Biochemist: The target is a histidine kinase-like ATPase domain-containing protein from Nocardiopsis, possibly just one domain of it.

Target sequence: MNPNRLWTHRLYPGELPRLSAVRRDLRTDLDGLDDETVDTLVLCGSELFANCVKYTASGHDGGVVRTLWQADDHTLTLGFTDDGLGGTVPALPRTRSTTQWQQAEDQRGLLMIEELSTAWGYSPLCPFGDIGTHTWATFTLTH

Starting minibinder: SEERRRRRRERLLRSLAEFLQEARELGVDPEFLDEMREEAEAVDSLLVIAGYVPVAEQIIASAQQ

Where is the site?

Structural biologist: It spans strands bearing the target's V65, T67, W69, T81 and H134, and loops bearing L6, H9, L125 and I131. The binder's third helix lies across the strands, while its first two helices touch loops. Every structure and binding outcome here is computed, not measured.

Biochemist: Call the best design so far the template. Would L47I bind any differently from it?

Structural biologist: Yes, more weakly, by prediction. The binder's L47, in helix 3, rests against the target's G63, V65 and D83. Isoleucine trades G63 for G62, and its branch near the backbone may fit this surface less well.

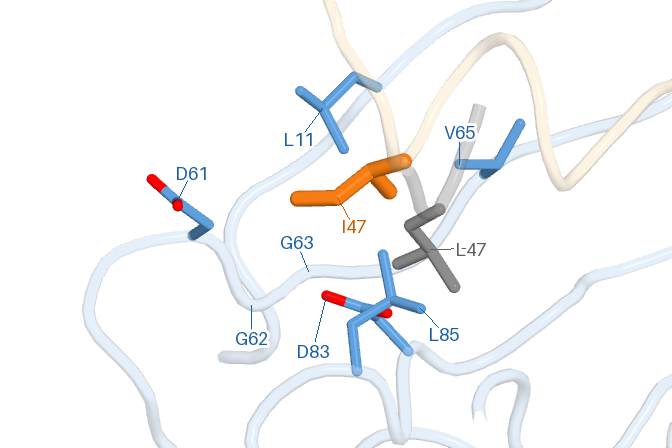
L47I near the target's G62, G63, V65 and D83, with the old side chain gray, the new one orange and target residues blue. Each close-up shows one of several predicted models, with close polar atoms joined by dashes; the text counts only contacts that most of the models share.

Biochemist: Your verdict on P54E: help, hindrance or neither?

Structural biologist: A predicted hindrance. P54, in helix 3, meets the target's L125 and H134. Glutamate keeps both and hydrogen-bonds to the target's C126 backbone, but the binder's Q58 loses its hydrogen bond to H134. A longer, charged side chain may be awkward here.

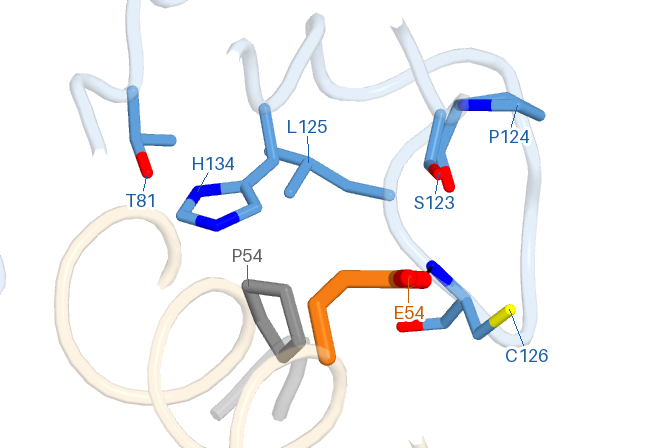
P54E near the target's L125, C126 and H134.

Biochemist: Describe how the V55L mutant binds.

Structural biologist: Far more weakly than the template, in the model. V55, in helix 3, nestles against the target's T67 and W69. With leucine, no reliable bound arrangement emerges, perhaps because there is no room for its extra length.

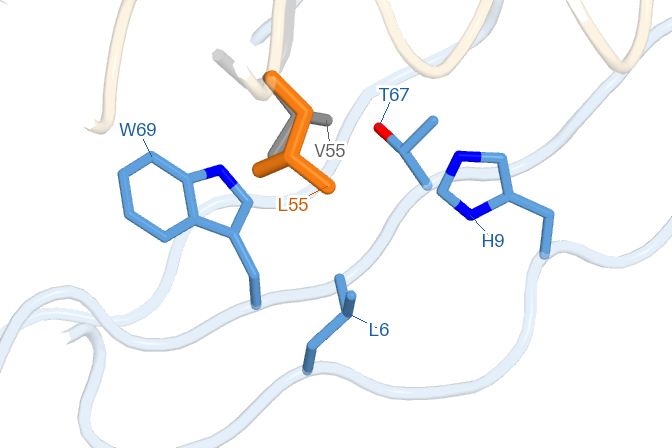
V55L near the target's T67 and W69.

Biochemist: Give me a call on L47F: keep, cut or indifferent?

Structural biologist: Cut; predicted binding worsens sharply. The ring retains leucine's partners and also reaches the target's L11, V64, T81 and D82, yet the binder's Q58 loses its bond to H134. The bulk may shift the helix.

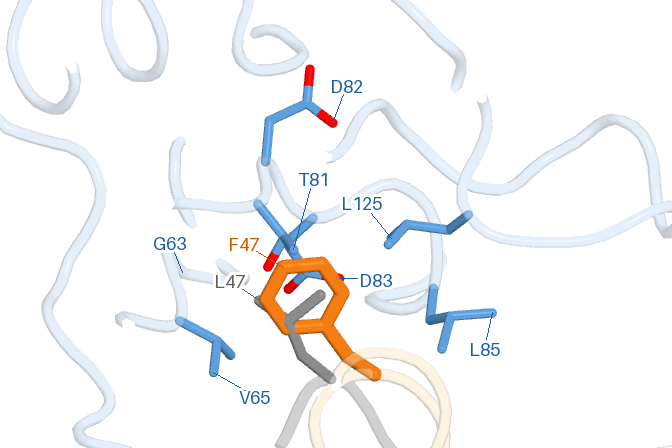
L47F near the target's G63, V65, T81, D82 and D83.

Biochemist: Suppose I say V43E impairs recognition of the target. True?

Structural biologist: Not true; predicted recognition improves, and this mutant becomes the template. Position 43, in the binder's loop before helix 3, has no persistent target contact as valine or glutamate, so contacts don't explain the gain.

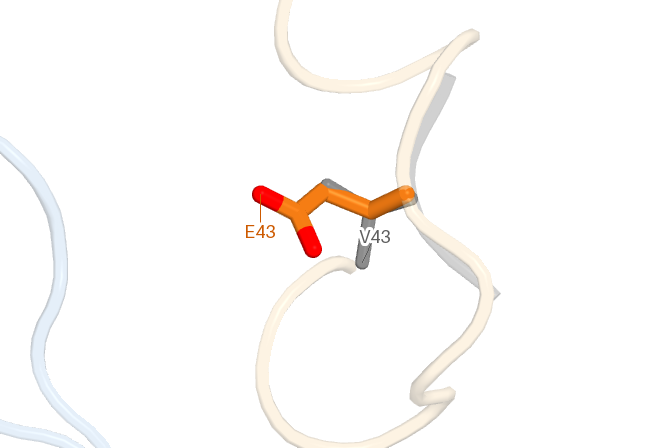
V43E, with no target residue close enough to be drawn.

Biochemist: Would G51N change binding from this new template?

Structural biologist: Yes, it is predicted to be far weaker. G51, in helix 3, only grazes the target's H9, T67 and T81. Asparagine presses against V65 and T81, and other contacts rearrange: the binder's Y52 gains a hydrogen bond to H9, but its Q58 loses one to W69. The amide may be too large for the gap.

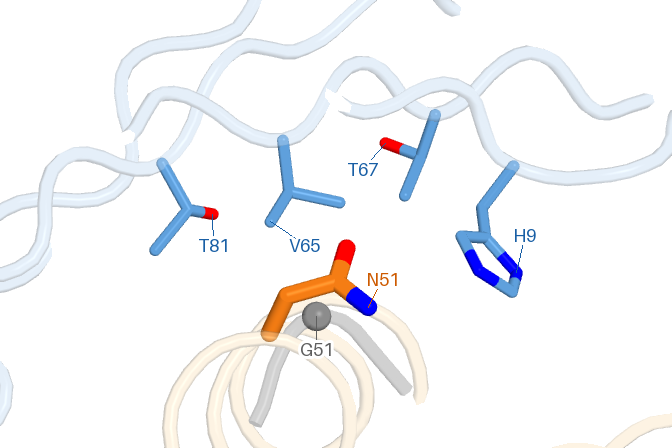
G51N near the target's H9, V65, T67 and T81.

Biochemist: Is P54A a help, a hindrance or neither?

Structural biologist: Neither, really, in the prediction, so proline stays. Alanine keeps the target's H134 and lets go of L125, suggesting that the proline ring is dispensable.

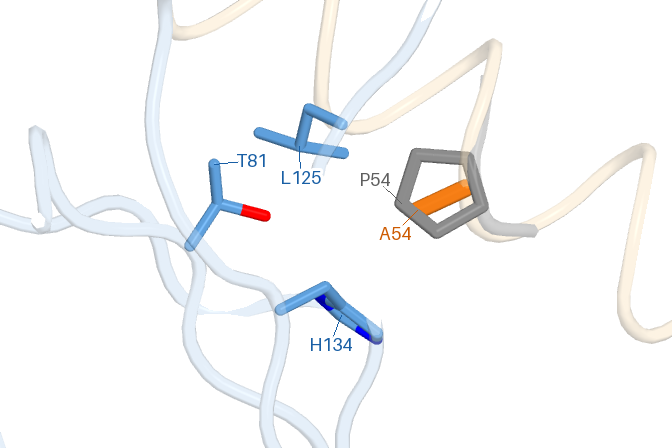
P54A near the target's L125 and H134.

Biochemist: How does Y52H compare with the template?

Structural biologist: It is expected to bind far more weakly. Y52, in helix 3, lies against the target's L6 and H9. Histidine holds only H9; its smaller, more polar ring probably cannot cover the leucine.

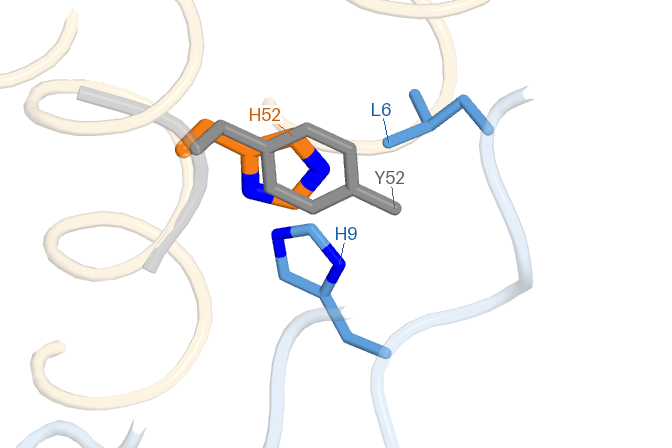
Y52H near the target's L6 and H9.

Biochemist: Keep or cut L47V, or is it all the same?

Structural biologist: Cut; modelled binding drops steeply. In this template, leucine touches the target's G63, V64, V65, T81 and D83, whereas valine reaches only G62 and V65. Like isoleucine it branches early, and it is shorter too.

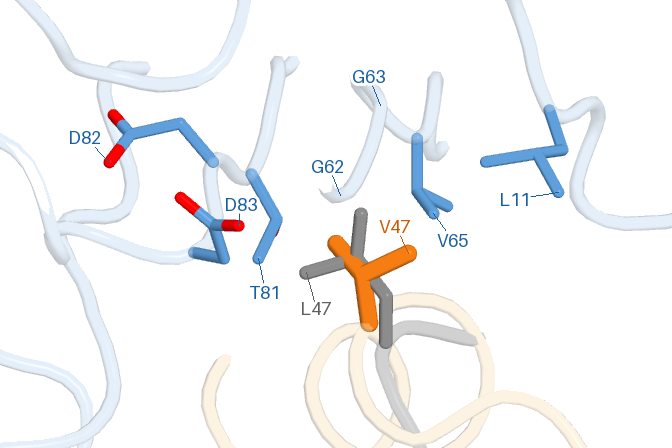
L47V near the target's G62, G63, V65, T81 and D83.

Biochemist: Y52S would impair recognition. True?

Structural biologist: True, and severely, by prediction. Serine has no lasting hold on the target's L6 or H9, and new contacts from the binder's V28 and D29 to the target's N-terminus do not compensate. As with histidine, tyrosine's broad ring seems to be missed.

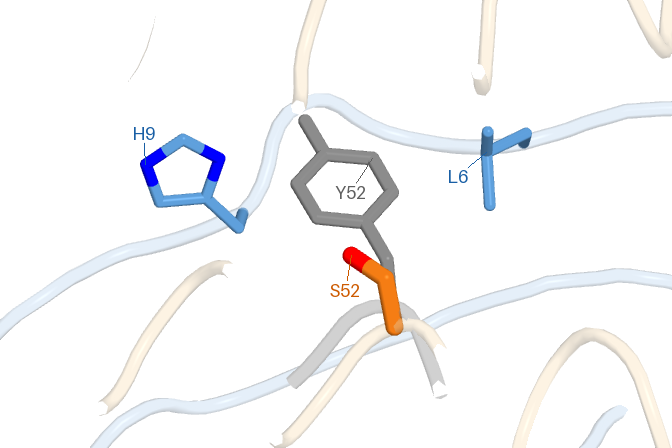
Y52S near the target's L6 and H9.

Biochemist: Would L12K make any difference?

Structural biologist: Yes, computed binding is weaker. L12, in helix 1, leans on the target's I131. Lysine gives up that hydrophobic contact and merely brushes G129 and D130, forming no salt bridge despite its charge.

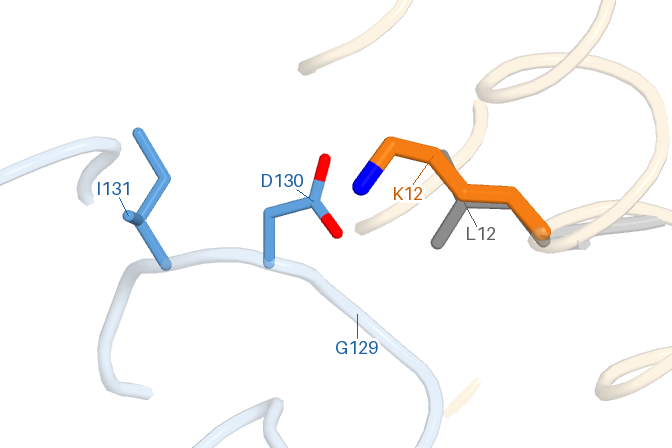
L12K near the target's G129, D130 and I131.

Biochemist: What is your verdict on I59G?

Structural biologist: A major hindrance, as modelled. I59, late in helix 3, sits against the target's W69, and the mutant finds no dependable placement. Glycine removes the side chain that covers the tryptophan and may also loosen the helix.

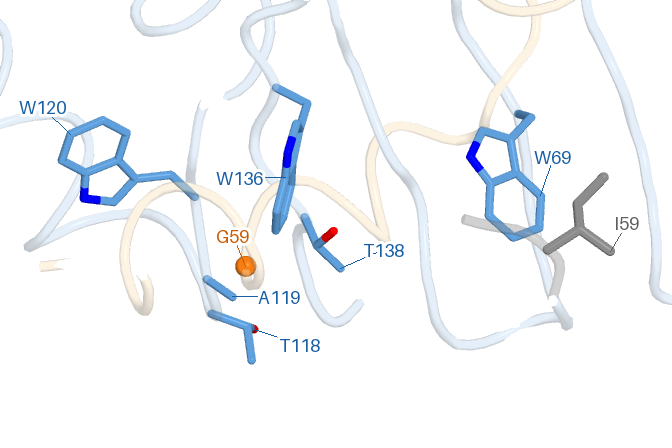
I59G, laid onto the template's pose, near the target's W69 and W136.

Biochemist: Describe binding with Q58D.

Structural biologist: The prediction is far weaker than for the template. Q58, in helix 3, lies against the target's W69 and hydrogen-bonds to both W69 and H134. Aspartate keeps only the W69 interactions. Shorter and lacking a donor group, it seems unable to bridge the two.

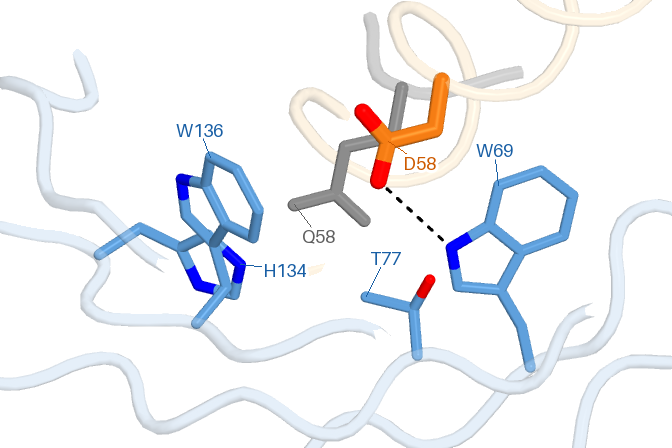
Q58D near the target's W69, H134 and W136.

Biochemist: And your call on G51S?

Structural biologist: Keep; predicted binding improves, making this the template, with E43 retained. Where glycine hardly made contact, serine meets the target's V65 and hydrogen-bonds to T81, while the binder's V48 picks up H9. A small hydroxyl apparently fits where asparagine crowds.

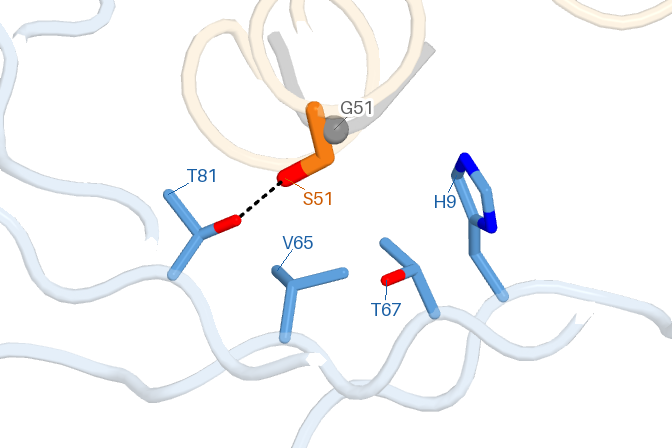
G51S near the target's H9, V65, T67 and T81.

Biochemist: With S51 in place, P54A would impair recognition. True?

Structural biologist: Not true; predicted recognition stays about steady, and the template stands. Alanine again keeps the target's H134 and loses L125, at no evident cost.

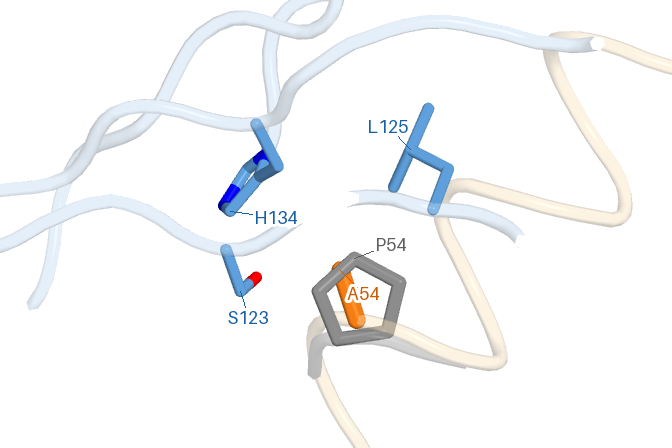
P54A near the target's S123, L125 and H134.

Biochemist: Would V48I bind any differently?

Structural biologist: Yes, more weakly, in the model. V48, in helix 3, touches the target's H9 and L11; isoleucine keeps only H9. The binder's E43 gains a hydrogen bond to H9, but its S51 and Q58 lose theirs to T81 and W69. The added methyl may nudge the helix out of place.

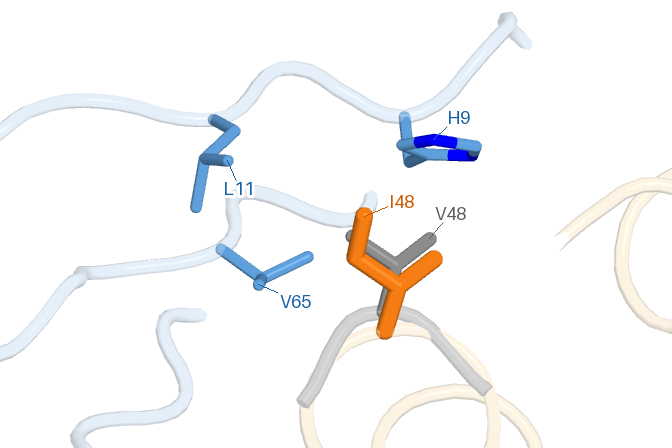
V48I near the target's H9, L11 and V65.

Biochemist: Which design is best overall?

Structural biologist: V43E+G51S, which is predicted to bind far better than the start, with a confidently modelled interface.

Final sequence: SEERRRRRRERLLRSLAEFLQEARELGVDPEFLDEMREEAEAEDSLLVIASYVPVAEQIIASAQQ

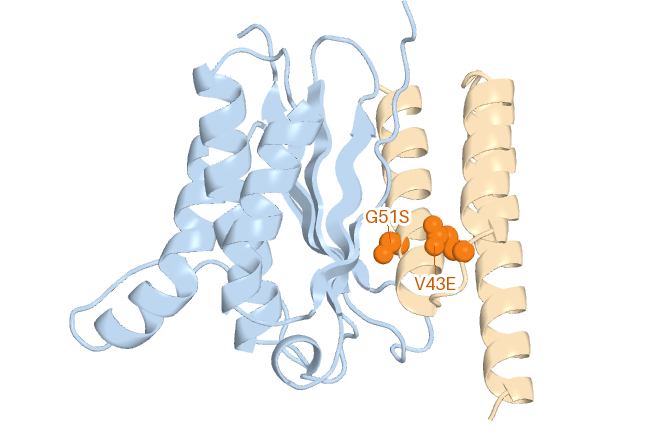
The final complex, target pale blue and binder pale orange, with the side chains changed by V43E+G51S as orange spheres.

Biochemist: So what does this target want from a binder?

Structural biologist: The predictions favor a closely fitted third helix: leucine at 47 over the target's G63 and V65, valine at 48 beside H9 and L11, and tyrosine at 52 across L6 and H9. Around the target's W69 they favor compact valine at 55, hydrophobic isoleucine at 59 and glutamine at 58, which also reaches H134. Serine at 51 supplies a hydrogen bond to T81, and 54 accepts proline or alanine.

Outside that helix, they prefer leucine to lysine at 12 and glutamate to valine at 43. The binder's R8 pairs with the target's D130, and its F32 and M36 cover L6, though no mutant tests them. They disfavor extra bulk at 47, 48 and 55, early branching at 47, asparagine at 51, glutamate at 54, and smaller side chains at 52, 58 and 59. Added contacts seem to count for little when they disturb the helix's existing hydrogen bonds.